A binding site that mixes exposed hydrophobic side chains with charges of both signs poses an awkward chemical problem. An antibody gains by covering the greasy parts, but it pays for any polar group that it strips of water without supplying a partner. The target here, large ribosomal subunit protein bL17 from Wigglesworthia glossinidia brevipalpis, presented such a surface across several strands and their neighboring helices.

Target sequence: MRHRNTGRYLGRNSSHRDSMLKNMIISLIRYEIIHTTLQKAKELRKILEPLITISKINSISNRRNIYSKIRNNEIIHKLFNDIGPRFLKKNGGYLSILKSGYRKGDNAYMAYIKFTNTKKNI

The binder was an antibody Fv with a heavy chain (HC) and a light chain (LC), each numbered sequentially rather than by an antibody scheme.

Starting design: VH: EVQLVQSGAEVKKPGASVKVSCKASGYNFEGYFMHWVRQAPGQGLEWIGGITVATGRPKYRQKFQGRVTMTADTSTSTVYMELSSLRSEDTAVYYCARSEPGREGSGGPLALDVWGQGTLVTVSS VL: DVQVTQSPSSLSASVGDRVTITCRSSQSLVSSNGNNALSWYLHKPGKAPQLLIYEASNRASGVPDRFSGSGSGTDFTLTISSLQPEDFATYYCMQSYDYDFTFGQGTKVEIK

Structure prediction before any mutation:
Amino acid sequence: MRHRNTGRYLGRNSSHRDSMLKNMIISLIRYEIIHTTLQKAKELRKILEPLITISKINSISNRRNIYSKIRNNEIIHKLFNDIGPRFLKKNGGYLSILKSGYRKGDNAYMAYIKFTNTKKNI
Amino acid sequence: EVQLVQSGAEVKKPGASVKVSCKASGYNFEGYFMHWVRQAPGQGLEWIGGITVATGRPKYRQKFQGRVTMTADTSTSTVYMELSSLRSEDTAVYYCARSEPGREGSGGPLALDVWGQGTLVTVSS
Amino acid sequence: DVQVTQSPSSLSASVGDRVTITCRSSQSLVSSNGNNALSWYLHKPGKAPQLLIYEASNRASGVPDRFSGSGSGTDFTLTISSLQPEDFATYYCMQSYDYDFTFGQGTKVEIK
């Protein structure tokens, strides 16, 4: 059961992975879909869905909380004024992952990650 | 055989609206962006805006904000662009064009790799 | 917003000539992923534009080897190594760095 890697690489990998994931979050929020490996899409969903839950309530403390993680005012604005309100009636399930097969060359399994459609067309 | 097929030519009077359709086939429609680009007589290409097909969320060039609406219907694999309050300078050929989403690390929409055949919209008094 | 400017606006050349078209951006087009957000298109009257080059230097599928793109940052070049009769067209660069795409003014290539 011991996958708790408390070794020397966790600190460095976590910082580099946080920077990469932060950039992916910015892109996903800005463009509403990205194409990446399946493994990275699953990681991104685990990180971003709690932020979407926080964004449902537009308070100073919630804005500061998200800003401490994503230092980007455009993204903060979209989260609180569009994405949060879009998902007010859902509890989780804000992001959908669509498998797109293996990438040529390195056989990485690829996926699209996007915001889940919420529209019940009138 | 990736294809984008647009609706036919339109003639409109100033002040009217036009709605152009773009039907996609041969690829995963929801995995791409769709864009609208126009060319007025004697002019270059001008991007109007785009839509994230999977979410129905558009982005418009500021000069068109308030006059343009882009929508996507995933059940028919069709994107629509409606331009209202038409003027003579809106006379142009209107193209739809798709783009792939960017890759991890902040890629936005990539190049416009497949284009529709174009739709001539003529605005005349 | 990001502007791109092409040079020259037109040129005349003979079949077999090497043709070079430049595109200059008002700011760097290097995205956070390290790729240049610049593409090149060919457009003939009565036809849809055709993608030639994406990410500054990658040839699109089905595009002949005589077309190549180069450059990075703010300065980009499209090269046609040996002009063919079917290459008579107007060529455009486009930036996609901002989600507010802008095209160059176009370069008309006339076959003499």
């Amino acid at each position: 059961m011991r996958h708790r890697n408390t070794g020397r690489y966790l600190g460095r990998n976590s910082s580099h992975r946080d920077s990469m994931l932060k950039n992916m979050i910015i892109s996903l929020i800005r463009y509403e879909i990205i194409h990446t490996t399946l493994q990275k899409a699953k990681e991104l969903r685990k990180i971003l869905e709690p932020l979407i839950t926080i964004s449902k309530i537009n308070s100073i403390s919630n804005r500061r909380n998200i800003y401490s993680k994503i230092r980007n005012n455009e993204i903060i604005h979209k989260l609180f004024n569009d994405i949060g309100p879009r998902f007010l009636k859902k509890n989780g399930g804000y992001l959908s992952i669509l498998k797109s097969g293996y990438r040529k060359g390195d056989n990485a399994y690829m996926a699209y990650i996007k915001f889940t459609n919420t529209k019940k067309n009138i | 055989e990736v294809q984008l097929v647009q609706s036919g030519a339109e003639v409109k009077k100033p002040g009217a609206s036009v709605k152009v359709s773009c039907k996609a086939s041969g690829y995963n429609f929801e995995g791409y962006f769709m864009h609208w680009v126009r060319q007025a007589p004697g002019q270059g290409l001008e991007w109007i805006g785009g839509i994230t097909v999977a979410t129905g969320r558009p982005k418009y060039r500021q000069k068109f904000q308030g006059r343009v609406t882009m929508t996507a219907d995933t059940s028919t694999s069709t994107v629509y662009m409606e331009l209202s309050s038409l003027r003579s300078e809106d006379t142009a050929v209107y193209y739809c064009a798709r783009s792939e989403p960017g890759r991890e690390g902040s890629g936005g929409p990539l190049a416009l790799d497949v284009w529709g055949q174009g739709t001539l919209v003529t605005v005349s008094s | 917003d990001v502007q791109v400017t092409q040079s020259p606006s037109s040129l005349s050349a003979s079949v077999g000539d090497r043709v070079t078209i430049t595109c200059r951006s008002s700011q760097s087009l290097v995205s956070s992923n390290g790729n240049n957000a610049l593409s090149w298109y060919l457009h003939k009257p009565g036809k849809a534009p055709q993608l030639l080059i994406y990410e500054a230097s990658n040839r699109a599928s089905g595009v002949p080897d005589r077309f190549s793109g180069s450059g990075s940052g703010t300065d980009f070049t499209l090269t046609i190594s040996s002009l063919q009769p079917e290459d008579f067209a107007t060529y455009y660069c486009m930036q996609s760095y901002d989600y507010d795409f802008t095209f160059g003014q176009g370069t008309k290539v006339e076959i003499k």

All structures and outcomes described here were predicted by computation, and none was measured in an experiment.

In the starting complex, HC F33, HC P109 and LC Y99 gathered around target Y31. In CDR-H2, HC T52, T55 and R57 lay against target E32. CDR-H3 ran along a target strand, with a backbone hydrogen bond from HC G102 to target H35 and a salt bridge from HC E104 to target K40. Each variant was built on the best design so far, called the working design, and compared with it.

The first variant, HC N28W/F33V/T55M, was computed to be neutral and was not kept. The tryptophan settled against target Y112, which the asparagine had only grazed. The valine gave up most of the phenylalanine's contact with target Y31 and I33, and the methionine lost a hydrogen bond to target E32 while reaching target K114. Gains and losses may have canceled, although a combined result cannot show the worth of each mutation.

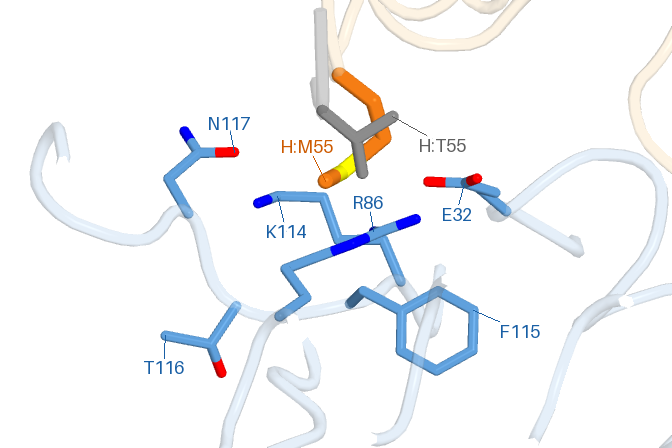
HC T55M beside target E32, K114 and F115, with the old side chain in gray, the new one in orange and target residues in blue. Each close-up shows one of several predicted models, with close polar atoms joined by dashes; a bond that most other predictions lack is treated as absent in the text.

On its own, HC T55M was computed to be unfavorable. Threonine had hydrogen-bonded to target E32 and rested against both E32 and F115. Methionine lay along target K114 and F115 but had no hydroxyl to offer the glutamate, which probably explains the cost. The result also suggested that the other two mutations of the first variant had together offset this one. The starting design remained the working design.

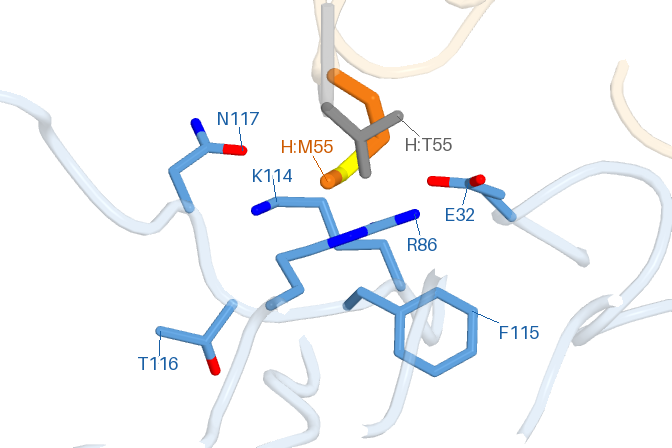
HC T55M with target E32, R86, K114 and F115.

HC G31L, in CDR-H1, was computed to be favorable and entered the working design. Glycine had made only glancing contact with target I33 and Y112, whereas leucine packed against Y112. Covering an aromatic ring with an aliphatic side chain is a plausible source of the gain. CDR-H3 also adjusted: HC E104 exchanged its hydrogen bond to target T36 for a salt bridge with target R103, and HC G105 formed a backbone hydrogen bond with target H35.

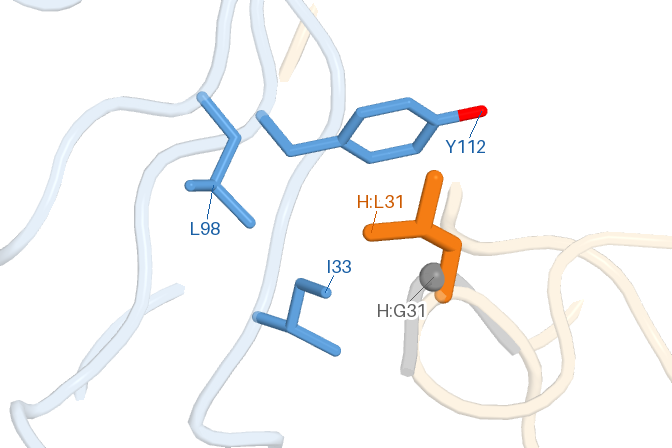
HC G31L beside target I33, L98 and Y112.

For HC P109M in CDR-H3, the computed effect was negligible, and proline stayed. Both side chains leaned on target Y31, while nearby backbone hydrogen bonds shifted among target S27, Y31 and H35. Either nonpolar residue apparently served, so the rigid proline ring did not seem essential here.

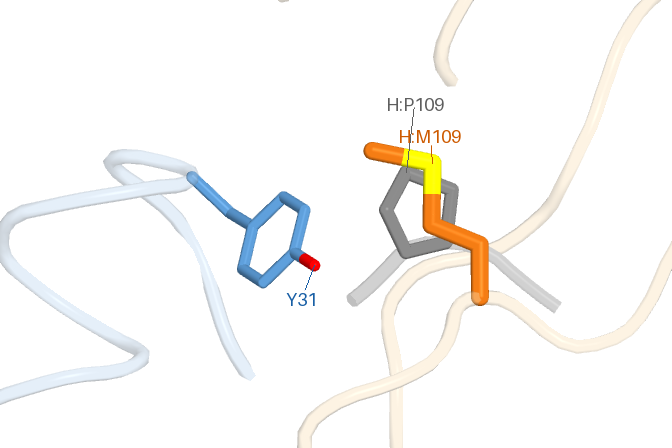
HC P109M next to target Y31.

Combining HC R57Y/R103F with LC Y97L was computed to be favorable, and all three mutations were carried forward. HC R57 had formed a salt bridge with target D82 but also sat near the positive charge of target R86. Tyrosine removed both the attraction and the repulsion, and lay against target E32 and K78. In CDR-H3, HC R103 had scarcely reached target H35, whereas phenylalanine covered target H35, T36 and M110. Next to it, HC E104 regained its hydrogen bond to target T36 and let go of target R103. LC position 97 only brushed target Y31 before and after. The new contacts pointed toward the two aromatic residues, but no mutation was tested separately.

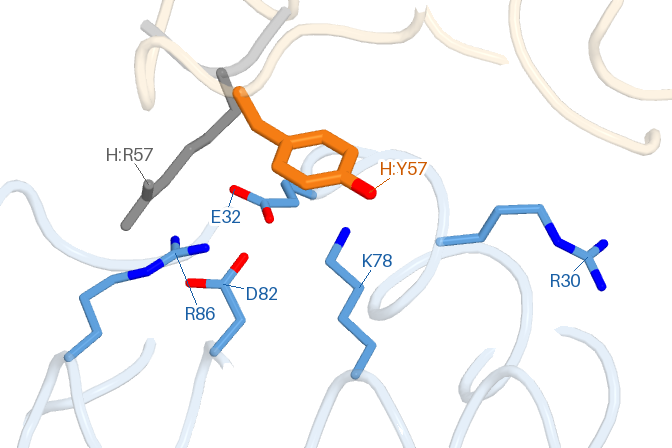
HC R57Y among target E32, K78, D82 and R86.

HC L31T with LC Y99T was computed to be unfavorable and was set aside. The HC threonine still met target Y112, though with less hydrocarbon to offer than leucine. In CDR-L3, the tyrosine's packing against target Y31 gave way to faint contacts with target R30, Y31 and E74. Smaller, more polar residues probably covered the target's tyrosines less well, and a new salt bridge from HC K59 to target E74 did not rescue the variant.

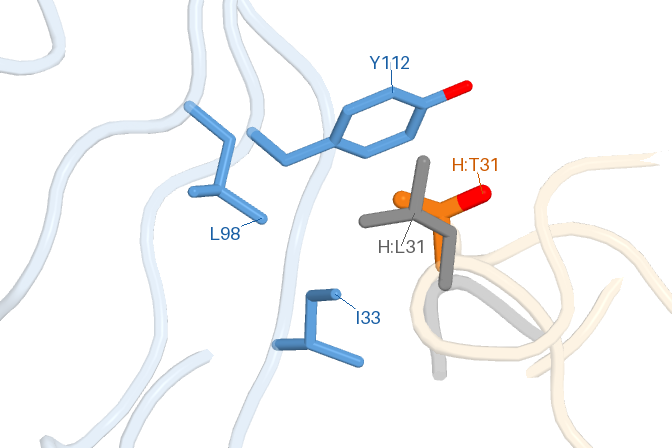
HC L31T beside target I33, L98 and Y112.

HC F33I/T55N/Y57E was computed to be strongly unfavorable, leaving the working design unchanged. Isoleucine kept contact with target I33 but lost target Y31. Asparagine preserved the hydrogen bond to target E32 but no longer rested on target F115. Glutamate made a salt bridge with target R86 while approaching the negative charges of target E32 and D82. This mirrored the original arginine's predicament: either charge at HC 57 found a partner and also a like-charged neighbor. Repulsion and lost packing may both have contributed.

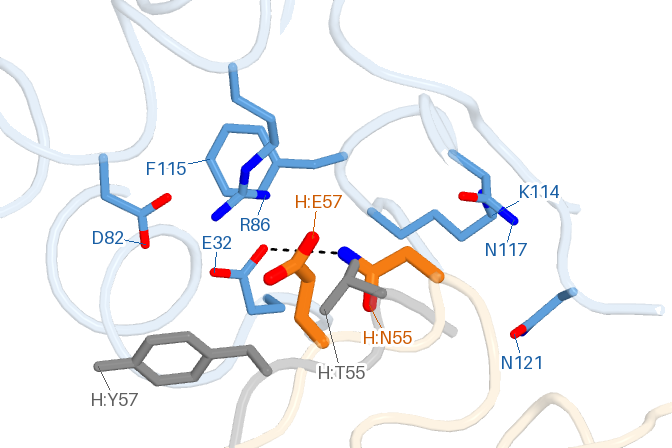
HC T55N/Y57E with target E32, D82, R86, F115 and N117.

The pair LC S31L/D98G was computed to be favorable and joined the working design. LC position 31, in CDR-L1, had no persistent contact with the target as either residue. In CDR-L3, aspartate had made a salt bridge with target R30 and a hydrogen bond to target Y31. Glycine surrendered both, while neighboring LC Y99 gained packing against R30. The contacts do not readily explain the improvement. Perhaps the aspartate's bonds had not repaid the cost of removing its water, or glycine let the tyrosine settle better, but an indirect effect of the leucine cannot be excluded.

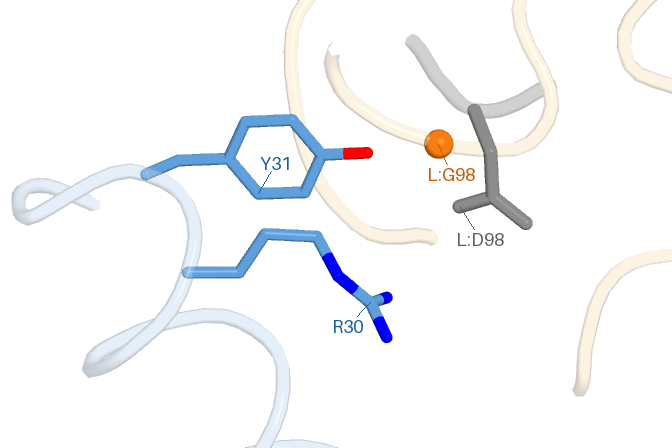
LC D98G beside target R30 and Y31.

With HC P101L/G102L/P109I, the computed outcome was strongly unfavorable, and the variant was dropped. The prolines at HC 101 and 109 had rested on target Y112 and Y31, respectively, and the glycine had paired its backbone with target H35. The mutated antibody could not be placed reliably on the target, so there were no new contacts to interpret. Proline restricts a backbone and glycine permits unusual turns, so replacing all three may have altered the shape of CDR-H3. The earlier tolerance of methionine at HC 109 cast more suspicion on the other two positions.

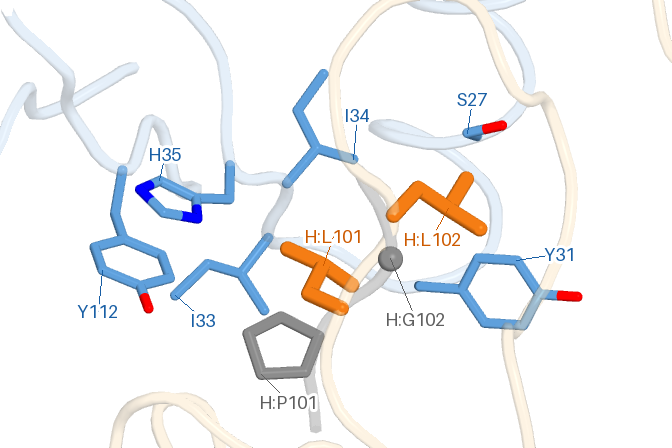
HC P101L/G102L with target I33, I34, H35 and Y112.

Three histidines, HC T55H/G56H/G107H, were computed to be unfavorable by a wide margin and were not retained. HC H55 kept a hydrogen bond to target E32 and added one to the backbone of target F115. HC H56 reached target K120, and the backbone of HC H107 bonded to target Y31. Meanwhile, HC T52 lost its packing against target E32, as did LC Y99 against target R30. These contacts hardly account for so large a decline, and strain from replacing two loop glycines is one possible cause.

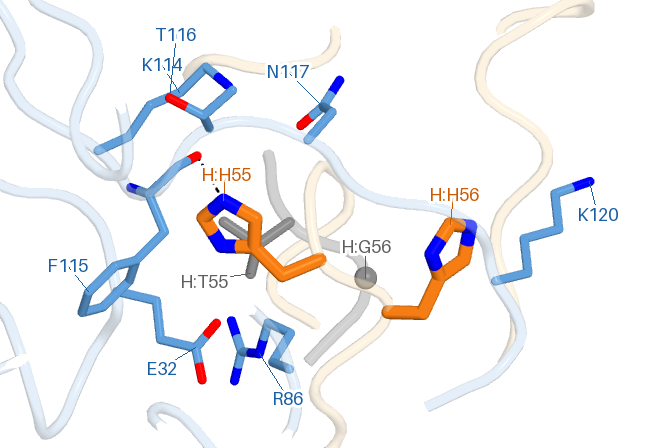
HC T55H/G56H near target E32, K114, F115 and K120.

HC L31T/Y57Q was computed to be strongly unfavorable, so leucine and tyrosine stayed. Threonine again touched target Y112. Glutamine remained against target E32 and hydrogen-bonded to target D82 and R86, but lost the tyrosine's contact with target K78. Packing between HC T55 and target E32 also disappeared, along with that between LC Y99 and target R30. Exposed hydrogen bonds compete with water and may have been a poor exchange for an aromatic ring, although the threonine could share the blame.

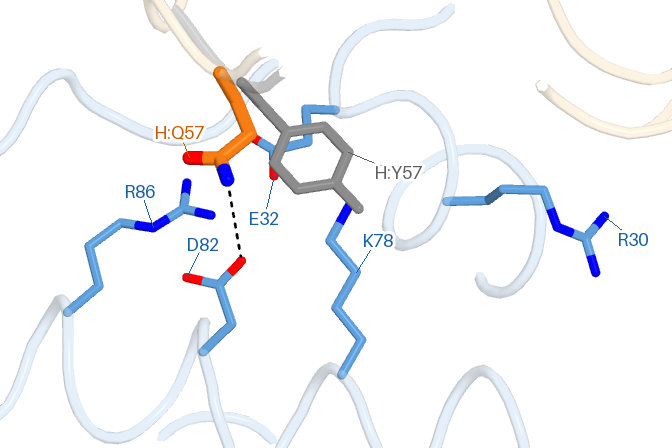
HC Y57Q among target E32, K78, D82 and R86.

Together, HC G105S/G108P and LC G98E were computed to be unfavorable and were discarded. Where the two HC glycines had only skimmed the surface, serine met target N23 and M24, and proline met target Y31. The LC glutamate barely reached Y31 and did not recover the salt bridge once made by aspartate, while LC Y99 slipped off target R30. The added packing may have come at the expense of a suitable loop conformation, or the unpaired charge may have been costly.

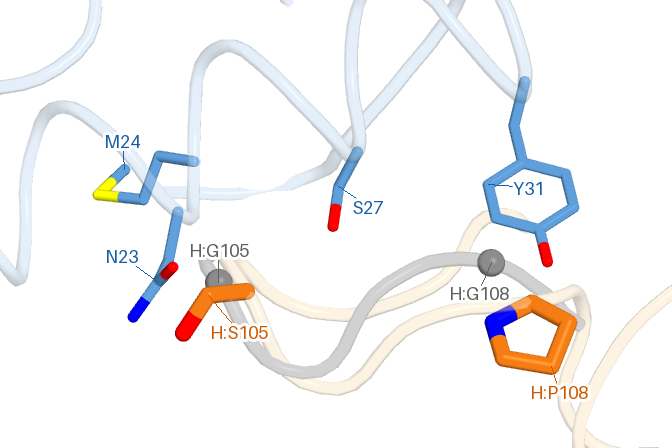
HC G105S/G108P with target N23, M24, S27 and Y31.

HC L31F with LC G98M was computed to be slightly unfavorable, and the working design stood. Phenylalanine kept the contact with target Y112 and extended to target L98. Methionine, like glycine, made little contact with target Y31, and LC Y99 again lost target R30. That packing had been absent with every larger residue at LC 98, which hinted that glycine made room for it, although some distant mutations had disrupted it too.

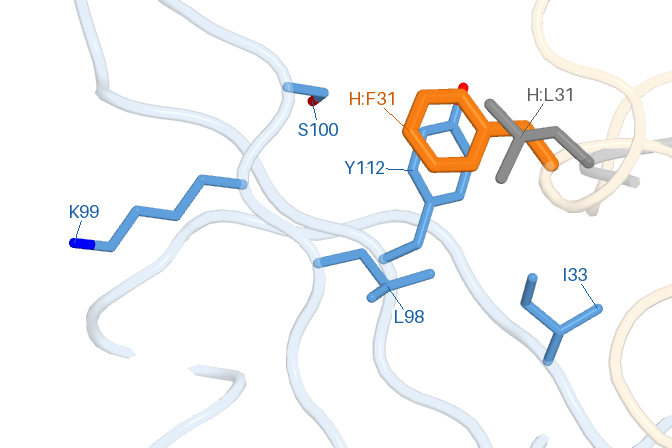
HC L31F beside target I33, L98 and Y112.

The computed effect of HC L31V/G105F was unfavorable, and neither mutation was kept. Valine touched target I33 as well as Y112. Phenylalanine spread over target M20, N23 and M24, and its backbone hydrogen-bonded to target S27. However, HC F103 lost its packing against target H35, suggesting that new bulk against the helix disturbed the loop's fit along the strand.

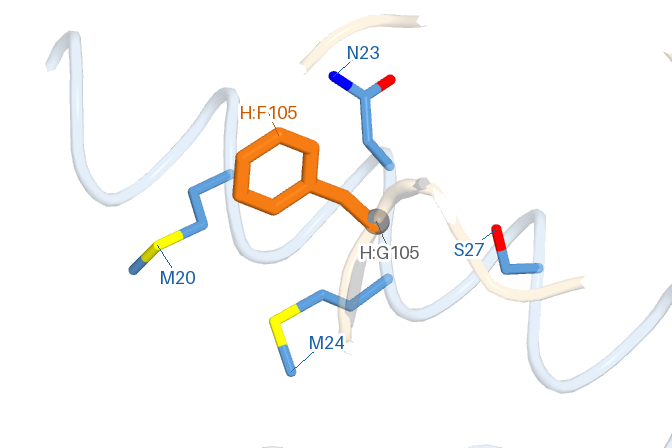
HC G105F with target M20, N23, M24 and S27.

HC E104L was computed to make essentially no difference, so glutamate remained. Leucine gave up the salt bridge with target K40, the hydrogen bond to target T36 and packing that included target M24. It kept the backbone hydrogen bond with target H35 and gained contact with target M110. The glutamate's polar interactions were therefore either worth less than they appeared or replaceable by nonpolar contact.

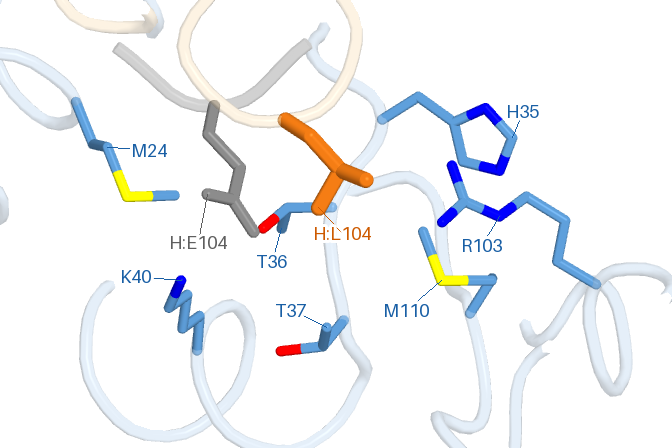
HC E104L among target M24, H35, T36, K40 and M110.

The best design overall carried HC G31L/R57Y/R103F and LC S31L/Y97L/D98G. It was computed to be far more favorable than the starting design, and its interface was predicted with confidence.

Final design: VH: EVQLVQSGAEVKKPGASVKVSCKASGYNFELYFMHWVRQAPGQGLEWIGGITVATGYPKYRQKFQGRVTMTADTSTSTVYMELSSLRSEDTAVYYCARSEPGFEGSGGPLALDVWGQGTLVTVSS VL: DVQVTQSPSSLSASVGDRVTITCRSSQSLVLSNGNNALSWYLHKPGKAPQLLIYEASNRASGVPDRFSGSGSGTDFTLTISSLQPEDFATYYCMQSLGYDFTFGQGTKVEIK

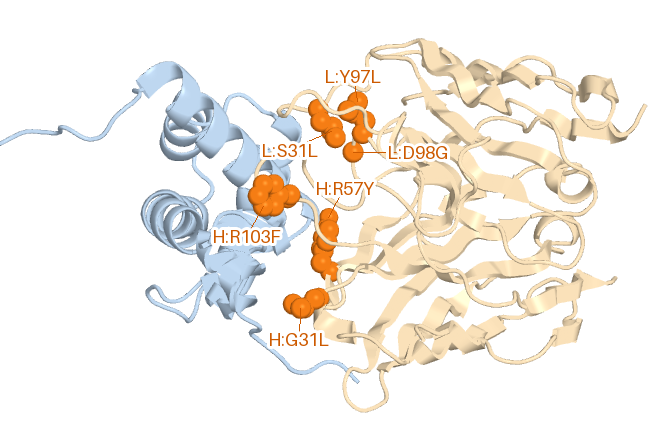
The whole final complex, with the target in pale blue, the binder in pale orange and side chains that differ from the start as orange spheres.

For this target, the predictions favored covering exposed rings with nonpolar or aromatic side chains. The clearest case was leucine at HC 31 against target Y112, the only gain traced to a single mutation. Phenylalanine at HC 103, over target H35 and M110, and tyrosine at HC 57, against target E32 and K78, were favored as part of a group. The mixed charges around HC 57 appeared to suit a neutral ring better than arginine, glutamate or glutamine. HC F33, HC P109 and LC Y99 enclosed target Y31, with methionine tolerated at HC 109 and glycine apparently preferred at LC 98.

The favored design also kept short polar links: HC T55 to target E32, HC T52 to the backbone of target Y31, and the backbones of HC G102 and E104 to target H35. The side chain at HC 104 could be glutamate or leucine. The predictions argued against replacing HC T55 with methionine and, on the weaker evidence of combined mutations, against shrinking the aromatic residues around target Y31, placing a charge at HC 57, or substituting HC P101 and the glycines of CDR-H3. Extra contacts did not reliably improve predicted binding, particularly when they came with the loss of packing already in place.